Interface changes in a nanobody against a DUF1428 domain-containing protein

Target, a DUF1428 domain-containing protein from Pseudomonadota: MAYIDGFLIPVRNEDRETYKAHELKWWPFFRDLGAQTLVAGWGDDVPAGKQTDFHRAVDLKDGETVVLAWMTWPDKETRDKAYKSMEERSKDDPDMAPEAMPFDGRRMVWGGFAPLIQEG

Starting nanobody, numbered sequentially along its chain: ELQLVESGGGLVQAGGSLTVSCAASGFTFSYFNMGWSRQAPGKERELVAAISYDGDTYYADTVKGRFTISRDNAKNTLYLQMNSLKPEDTAMYYCAARSGWFYSWDLSTYPYWGQGTQVTVSG

Here is the predicted structure of the unmutated complex.
């Protein structure tokens, strides 16, 4: 069963294509280090909740849409090595300056999940 | 080679003040989130304070109002000003760093750590 990275990302509506290009630019880096899949969904039918919801999870602002994304790995060890390689590249690569990200990284929710159920 | 070197630890009386610093090299300092963690004898390492690449700060409840984290990007140095020190603040203080792409106050996930500097608060 695959190890999972999950993301919720607030993206400005006007930056949808820039965000897509950013993800597609970096996908080969993670794929070559062992990532199996990348899926990103643009919020379309996301209901408001009484106690919480996807909008509140990322402190979504007017003019933004929530992205639900995930990346799968064969195991946690492969994933951890890949993120270490990414950290090494980020030491001095201007493409990895945090100001170059097409969204507010402070409001990105992110984490790793051990596989519980995998059907399909 | 990414390196983080803490300094400025020492013995100080309760109620006193001390500044510890962390000299960073081998990376573009302004791209990284930084933080201070501490470990007292027989206890787990705990977050003290963190500062993002662009200056946003977070403090553990146990130090809020007494400690100030800051960074000087021109000098590649992280600081922790510790005021109103208590014996409970006695610990090894560690500097940590992580890419600004990943914003988290959970320093246990940070890939880069210094060797630590000892702070001992007597009285």
């Amino acid at each position: 069963m695959a190890y999972i990275d999950g993301f919720l990302i607030p993206v400005r509506n006007e930056d949808r294509e820039t965000y897509k290009a950013h993800e597609l630019k970096w996908w080969p880096f993670f794929r070559d280090l062992g990532a199996q899949t990348l899926v990103a969904g643009w919020g379309d039918d996301v209901p408001a909740g009484k106690q919480t919801d996807f909008h509140r999870a990322v402190d979504l602002k007017d003019g933004e849409t929530v992205v639900l994304a995930w990346m799968t790995w064969p195991d946690k060890e492969t994933r951890d090595k890949a993120y270490k390689s990414m950290e090494e590249r980020s030491k001095d690569d201007p493409d990895m300056a945090p100001e170059a990200m097409p969204f507010d990284g402070r409001r990105m929710v992110w984490g790793g999940f051990a596989p519980l159920i995998q059907e399909g | 080679e990414l390196q983080l070197v803490e300094s400025g630890g020492g013995l100080v009386q309760a109620g006193g003040s001390l500044t510890v610093s962390c000299a960073a090299s081998g990376f573009t300092f302004s791209y990284f989130n930084m933080g201070w963690s501490r470990q007292a004898p027989g206890k787990e390492r705990e977050l003290v304070a963190a500062i993002s690449y662009d200056g946003d700060t977070y403090y553990a409840d146990t130090v809020k109002g007494r400690f100030t984290i800051s960074r000087d990007n021109a000098k590649n140095t992280l600081y922790l000003q510790m005021n109103s020190l208590k014996p409970e603040d006695t610990a090894m203080y560690y500097c940590a760093a992580r890419s600004g792409w990943f914003y988290s106050w959970d320093l246990s996930t940070y890939p880069y750590w210094g060797q630590g500097t000892q702070v001992t608060v007597s009285g």

All structures and outcomes here are computational predictions, not measurements.

In the starting binder, CDR1 residue Phe27 touches target Lys91, while Tyr31 lies against target Asp92, Pro94, Ala97 and Pro98. Arg98 in CDR3 forms a salt bridge with target Glu87. Is the binder predicted to bind better or worse after Phe27Tyr + Tyr31Val + Arg98Tyr?

Result: Far worse, so the starting design remains the incumbent, the best so far. No reliable binding arrangement emerges. Losing the positive charge opposite Glu87 is a plausible cause, though this candidate does not isolate it.

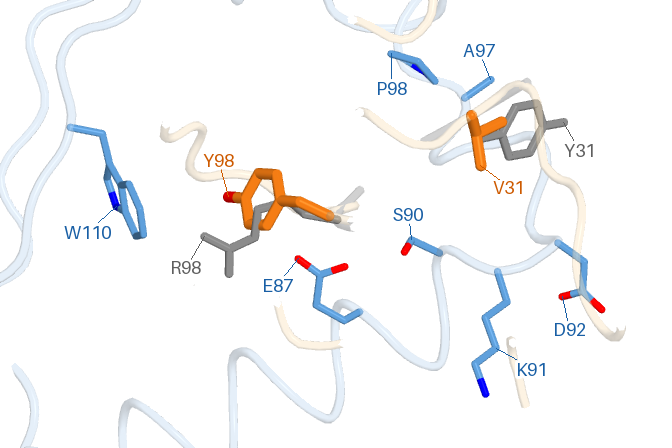
Tyr31Val and Arg98Tyr overlaid on the earlier pose near target Glu87 and Pro98, with old side chains gray, new ones orange and target residues blue. The close-ups each come from a single predicted structure, whose polar contacts are dashed; a bond that most other predictions lack is treated as absent in the text.

With Tyr31Val alone, removing the ring that lies along target Asp92, Pro94, Ala97 and Pro98, does the modelled binder become less sticky?

Result: No, it is predicted to be about equally sticky, and the incumbent stays. Valine reaches only Pro98, and binder Ser99 and Trp101 lose hydrogen bonds, while binder Phe102 gains contact with target Glu87 and Met96. The tyrosine's broad reach appears dispensable.

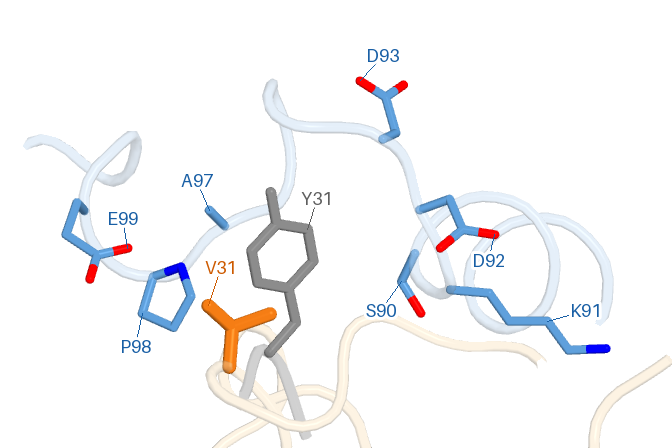
Tyr31Val beside target Asp92, Ala97 and Pro98.

Binder Tyr53, in CDR2, touches target Pro98 and Glu99, next to the stretch that Tyr31 covers. Should you expect Tyr31His + Tyr53Trp to leave binding intact, or change it?

Result: Predicted binding changes for the better, and both changes are kept. His31 retains Ala97 and Pro98, Trp53 retains Pro98 and Glu99, and binder Phe102 gains target Met108. Aromatic faces sit well against proline, so this pair may fit Pro98 better, but neither change can be credited alone.

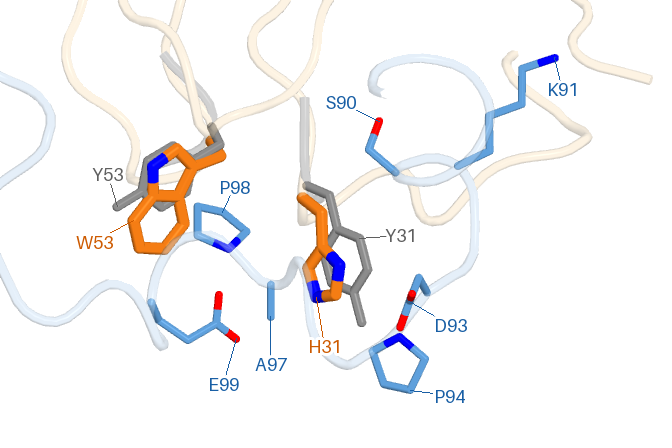
Tyr31His and Tyr53Trp around target Ala97, Pro98 and Glu99.

Binder Trp53 now rests on target Pro98 and Glu99, and Arg98 still pairs with target Glu87. Would predicted binding be better or worse after Trp53Tyr + Arg98Val?

Result: Worse, and the incumbent stays. Tyr53 keeps the same partners, but Val98 has no lasting contact with the target. Binder Ser99 also loses its hydrogen bond to Glu87, and Phe102 leaves target Met108 and Trp110. The missing salt bridge probably matters, though the smaller ring at 53 may contribute.

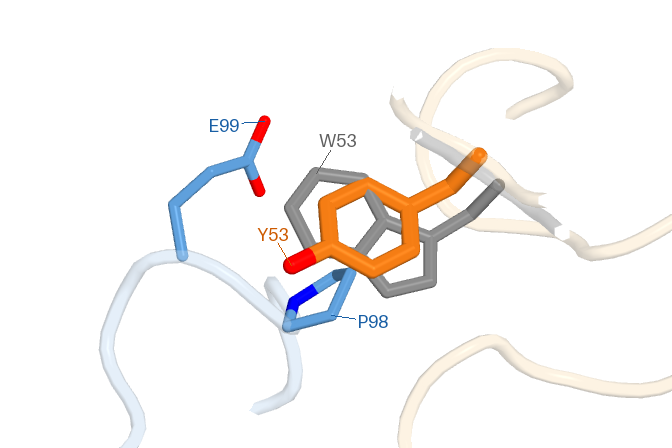
Trp53Tyr beside target Pro98 and Glu99.

Binder His31 touches target Ala97 and Pro98, and Trp53 touches target Pro98 and Glu99. With His31Phe + Trp53Leu, does the modelled binder become less sticky?

Result: Yes, much less sticky in the prediction, so neither change is kept. Phe31 keeps the histidine's partners, but Leu53 reaches only Pro98, and binder Phe102 loses target Met108. Position 53 may need a broad aromatic face, although these modest differences do not explain so large a drop.

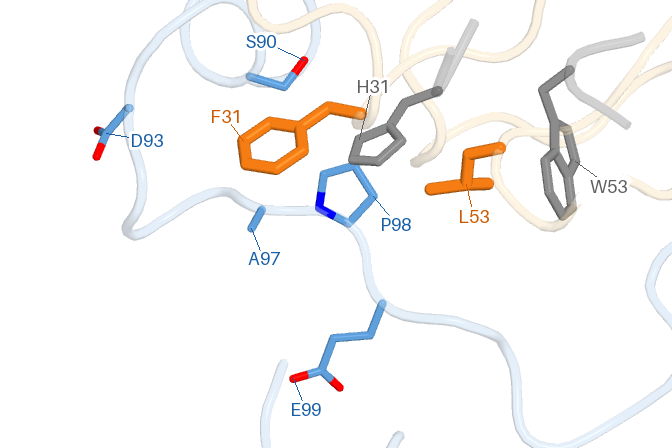
His31Phe and Trp53Leu near target Ala97, Pro98 and Glu99.

Binder Tyr112, in CDR3, lies against target Glu87 and Lys91 and hydrogen bonds to Glu88. Should you expect Tyr112Phe to leave binding intact, or change it?

Result: Predicted binding stays about the same, and the incumbent keeps tyrosine. Phe112 loses the hydrogen bond but touches Glu87, Glu88 and Lys91, suggesting that the hydroxyl adds little.

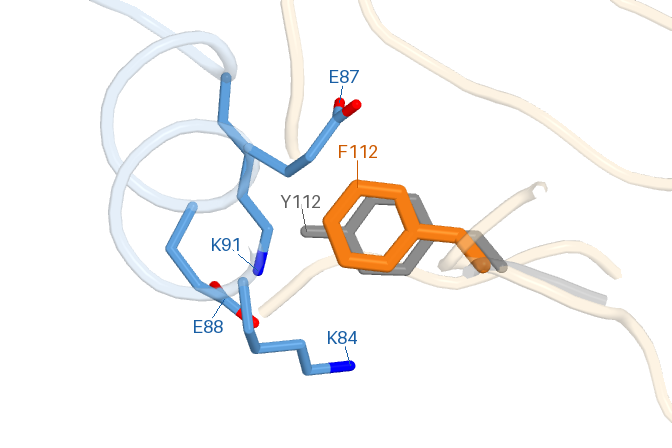
Tyr112Phe beside target Glu87, Glu88 and Lys91.

Binder Phe32, in CDR1, contacts target Ser90 and Lys91. In CDR3, the Ser99 backbone hydrogen bonds to target Glu87, and Ser104 grazes target Trp110. Is binding predicted to be better or worse after Phe32Thr + Ser99His + Ser104Trp?

Result: Far worse, and the incumbent stays. Thr32 makes no consistent contact. His99 keeps the backbone bond and adds target Ser90 and a hydrogen bond to the target's Met96 backbone, while Trp104 meets target Arg106. The binder shifts, and its Trp101 trades target His22, Met101 and its own Met96 bond for Phe30 and Met86. The added bulk may push CDR3 out of its seat.

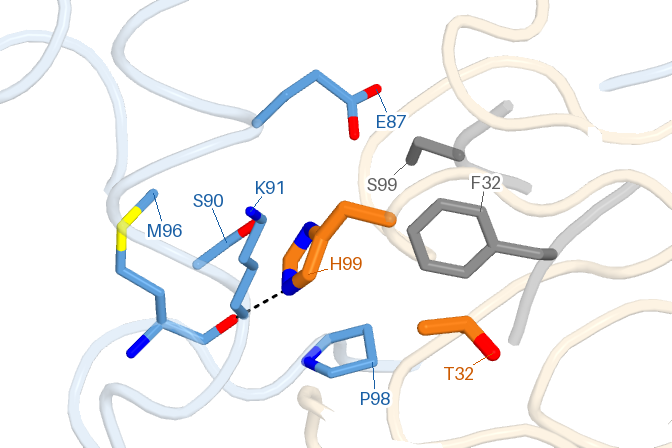
Ser99His and Phe32Thr near target Glu87, Ser90, Lys91 and Met96.

With Phe32His alone, replacing the binder ring that contacts target Ser90 and Lys91, does the modelled binder become less sticky?

Result: No, it is predicted to be stickier, and this candidate becomes the incumbent. His32 only brushes those residues, but other contacts appear. Binder Asp56 meets target Arg106, the binder's Tyr103 backbone hydrogen bonds to target Trp110, and binder Tyr112 bonds to the target's Glu87 backbone. A smaller, more polar ring may let the loops settle more closely.

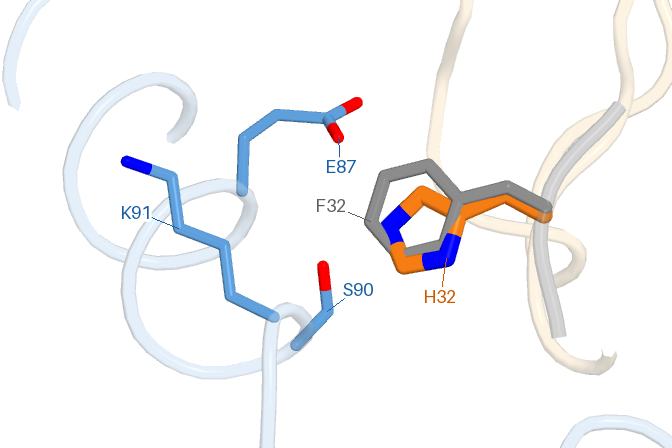
Phe32His beside target Glu87, Ser90 and Lys91.

Binder Phe102, in CDR3, sits among target Tyr83, Met86, Met108 and Trp110. Tyr112 touches target Glu87 and Lys91 and bonds to the Glu87 backbone. Should you expect Phe102Gly + Tyr112Phe to leave binding intact, or change it?

Result: Predicted binding changes greatly for the worse, and the incumbent stays. Gly102 merely skims target Gly105, Met108 and Trp110, Phe112 touches target Glu87 and Glu88, and binder Trp101 loses target Trp26. Since Tyr112Phe is tolerated in an earlier design, emptying the hydrophobic pocket is the likelier cause.

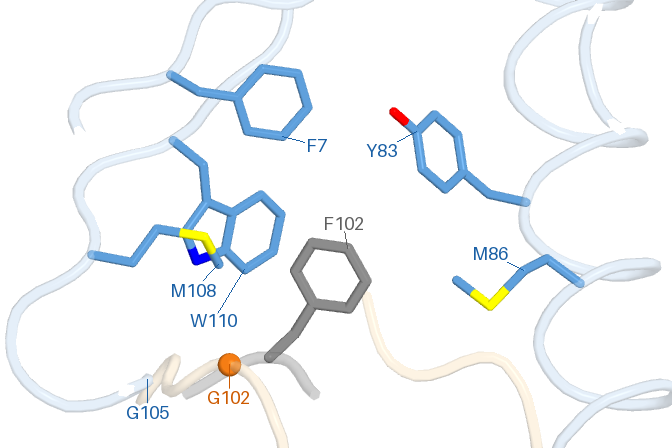
Phe102Gly among target Phe7, Tyr83, Met86, Met108 and Trp110.

Binder His31 and Trp53 together cover target Ala97, Pro98 and Glu99. Would predicted binding be better or worse after His31Asp + Trp53Tyr?

Result: Far worse, so both changes are dropped. Asp31 still touches Ala97 and Pro98 but brings a negative charge close to Glu99. Tyr53 reaches only Pro98, and binder Trp101 loses Pro98 and its hydrogen bond to target Met96. Charge repulsion may compound the loss of aromatic surface.

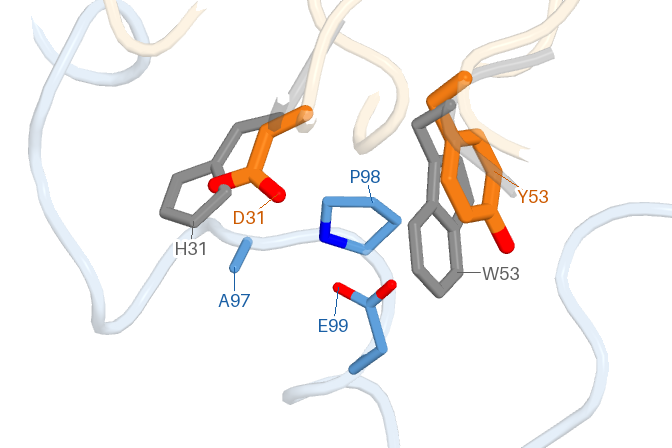
His31Asp and Trp53Tyr beside target Ala97, Pro98 and Glu99.

Binder Asp56, in CDR2, lies against target Arg106. With Asp56Trp, does the modelled binder become less sticky?

Result: No, it is predicted to be about as sticky, and the incumbent stays. Trp56 also lies against Arg106, while binder Asp54 loses its salt bridge to that arginine and Tyr103 loses its bond to target Trp110. Tryptophan pairs well with arginine's flat, charged group, which may offset those losses.

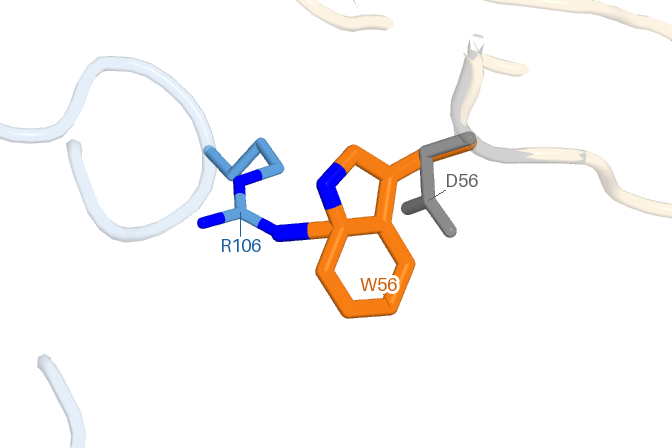
Asp56Trp beside target Arg106.

Binder His32 lightly contacts target Ser90 and Lys91. Tyr103, in CDR3, rests on target Gly105 and Arg106 and bonds to Trp110 through its backbone. Should you expect His32Asp + Tyr103Gln to leave binding intact, or change it?

Result: Predicted binding becomes far worse, and neither change is kept. The modelled complex is too uncertain for contacts to explain why. A new acid near a glutamate-bearing target helix and a missing ring against Arg106 are both possible causes.

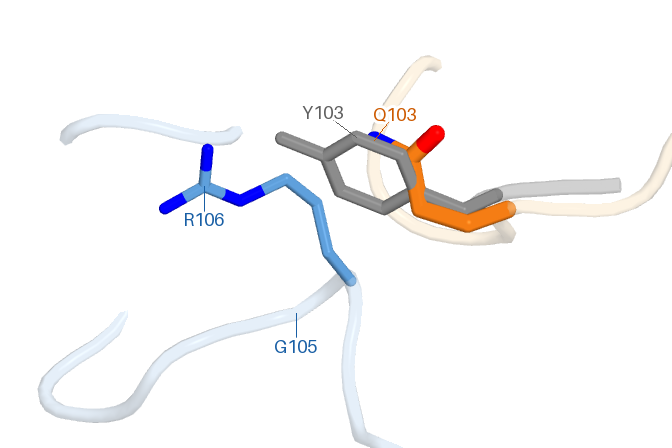
Tyr103Gln beside target Gly105 and Arg106.

Binder His31 touches target Ala97 and Pro98, Arg98 pairs with target Glu87, and Tyr103 contacts target Gly105, Arg106 and Trp110. Is binding predicted to be better or worse after His31Ile + Arg98Thr + Tyr103Phe?

Result: Far worse, and the incumbent stays. The binder cannot be placed reliably on the target. Removing the positive charge at 98 again accompanies a decline, but the other changes may share the blame.

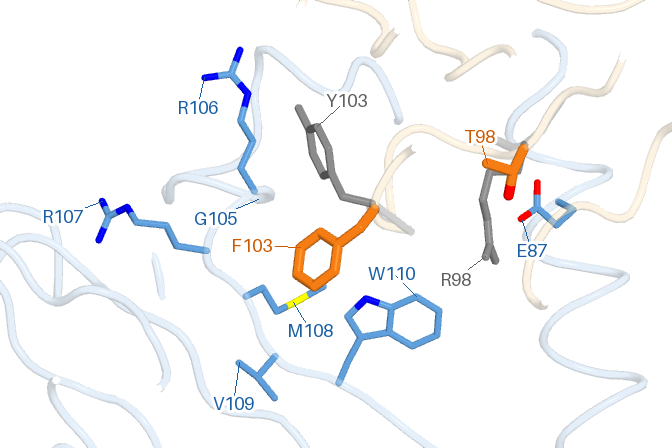
Tyr103Phe and Arg98Thr overlaid on the earlier pose near target Glu87, Arg106 and Trp110.

In the binder's CDR1, Gly26 just reaches target Lys91, and His31 touches target Ala97 and Pro98. With Gly26Trp + His31Trp, does the modelled binder become less sticky?

Result: Yes, it is predicted to be far less sticky, and the incumbent stays. Binder Trp26 lies against Lys91, and Trp31 spreads over target Asp93, Pro94, Met96, Ala97 and Pro98. However, binder Thr28 loses its backbone-to-backbone hydrogen bond with Lys91, and Tyr112 loses its bond to the target's Glu87 backbone. The large rings seem to add contact at the expense of fit.

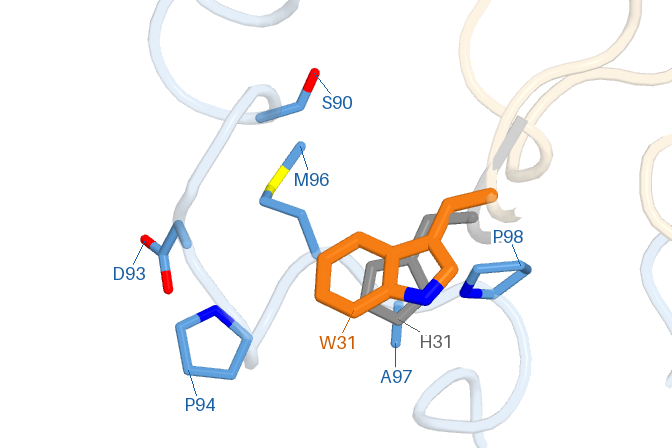
His31Trp near target Asp93, Pro94, Met96, Ala97 and Pro98.

Binder Asp56 touches target Arg106, Arg98 pairs with target Glu87, and Thr109 in CDR3 has no stable target partner. Should you expect Asp56Trp + Arg98Lys + Thr109Arg to leave binding intact, or change it?

Result: Predicted binding changes for the better, and all three changes are kept. Trp56 lies against Arg106, which loses its bridge to binder Asp54, and Lys98 preserves the Glu87 bridge. Arg109 reaches target Trp110, despite the like charge of target Arg79 nearby. Binder His32 and Ser99 now engage target Ser90, and Trp101 gains target Phe30. Asp56Trp alone is neutral, so the gain probably involves Lys98, Arg109 or the combination.

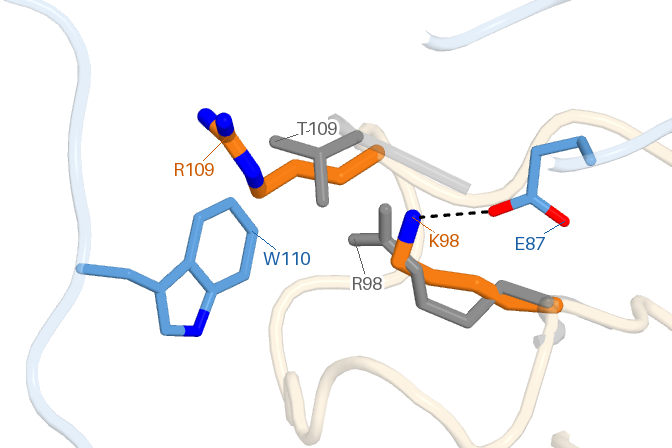
Arg98Lys and Thr109Arg near target Glu87 and Trp110.

Binder His31 still rests on target Ala97 and Pro98. Would predicted binding be better or worse after His31Ser?

Result: Worse, so histidine stays. Ser31 touches only Pro98, and binder His32 moves from target Ser90 to Lys91. Small, polar serine may cover the proline poorly. Losing Ala97 is unlikely to be the whole reason, since Tyr31Val loses it too at no evident cost.

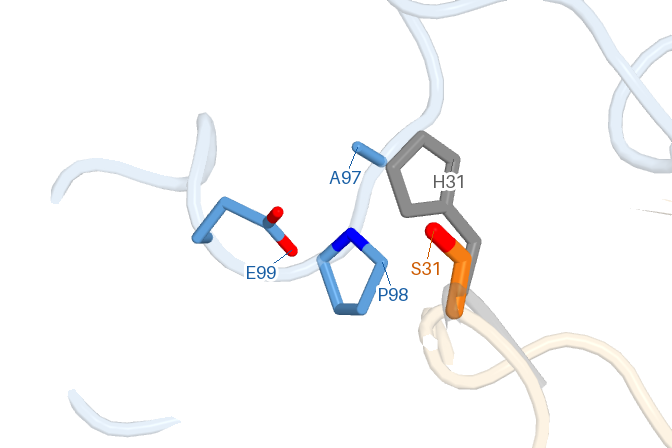
His31Ser beside target Ala97, Pro98 and Glu99.

The best design overall carries Tyr31His + Phe32His + Tyr53Trp + Asp56Trp + Arg98Lys + Thr109Arg. It is predicted to bind far better than the starting nanobody, with a confidently modelled interface.

Final sequence: ELQLVESGGGLVQAGGSLTVSCAASGFTFSHHNMGWSRQAPGKERELVAAISWDGWTYYADTVKGRFTISRDNAKNTLYLQMNSLKPEDTAMYYCAAKSGWFYSWDLSRYPYWGQGTQVTVSG

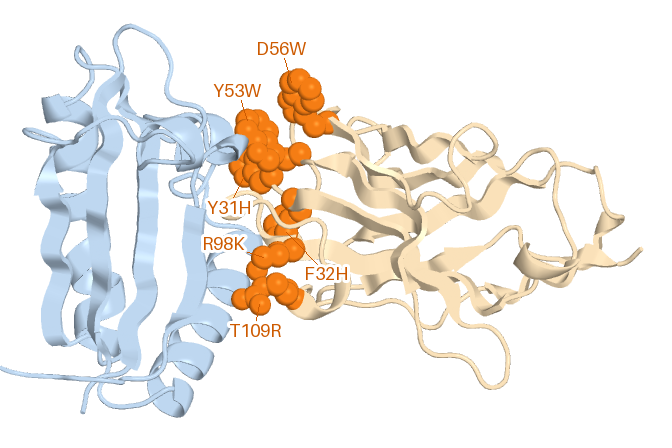
The whole final complex, with the target pale blue, the binder pale orange and side chains that differ from the start as orange spheres.

Against this target, the predictions favor an aromatic core in CDR3. Binder Phe102 fills the pocket of target Phe7, Tyr83, Met86, Met108 and Trp110, and Tyr103 covers target Gly105 and Arg106. Binder Trp101 lies among target Trp26, Phe30 and nearby methionines, though it is never varied and its importance is inferred from contacts. Beside this core, the predictions favor arginine or lysine at binder position 98 to pair with target Glu87. Every candidate lacking that charge fares worse, although each has other changes too.

Around target Pro98, the favored binder pair is His31 and Trp53. Near target Ser90 and Lys91, histidine is preferred to phenylalanine at binder position 32, the only improvement isolated by a single change, while Thr28 holds the Lys91 backbone. Binder position 112 accepts tyrosine or phenylalanine, 56 accepts aspartate or tryptophan, and arginine at 109 can reach target Trp110. The combined changes suggest avoiding acids at 31 and 32, glycine at 102, and extra bulk at 26 and 31 or at 99 and 104, where new contacts come at the cost of existing hydrogen bonds.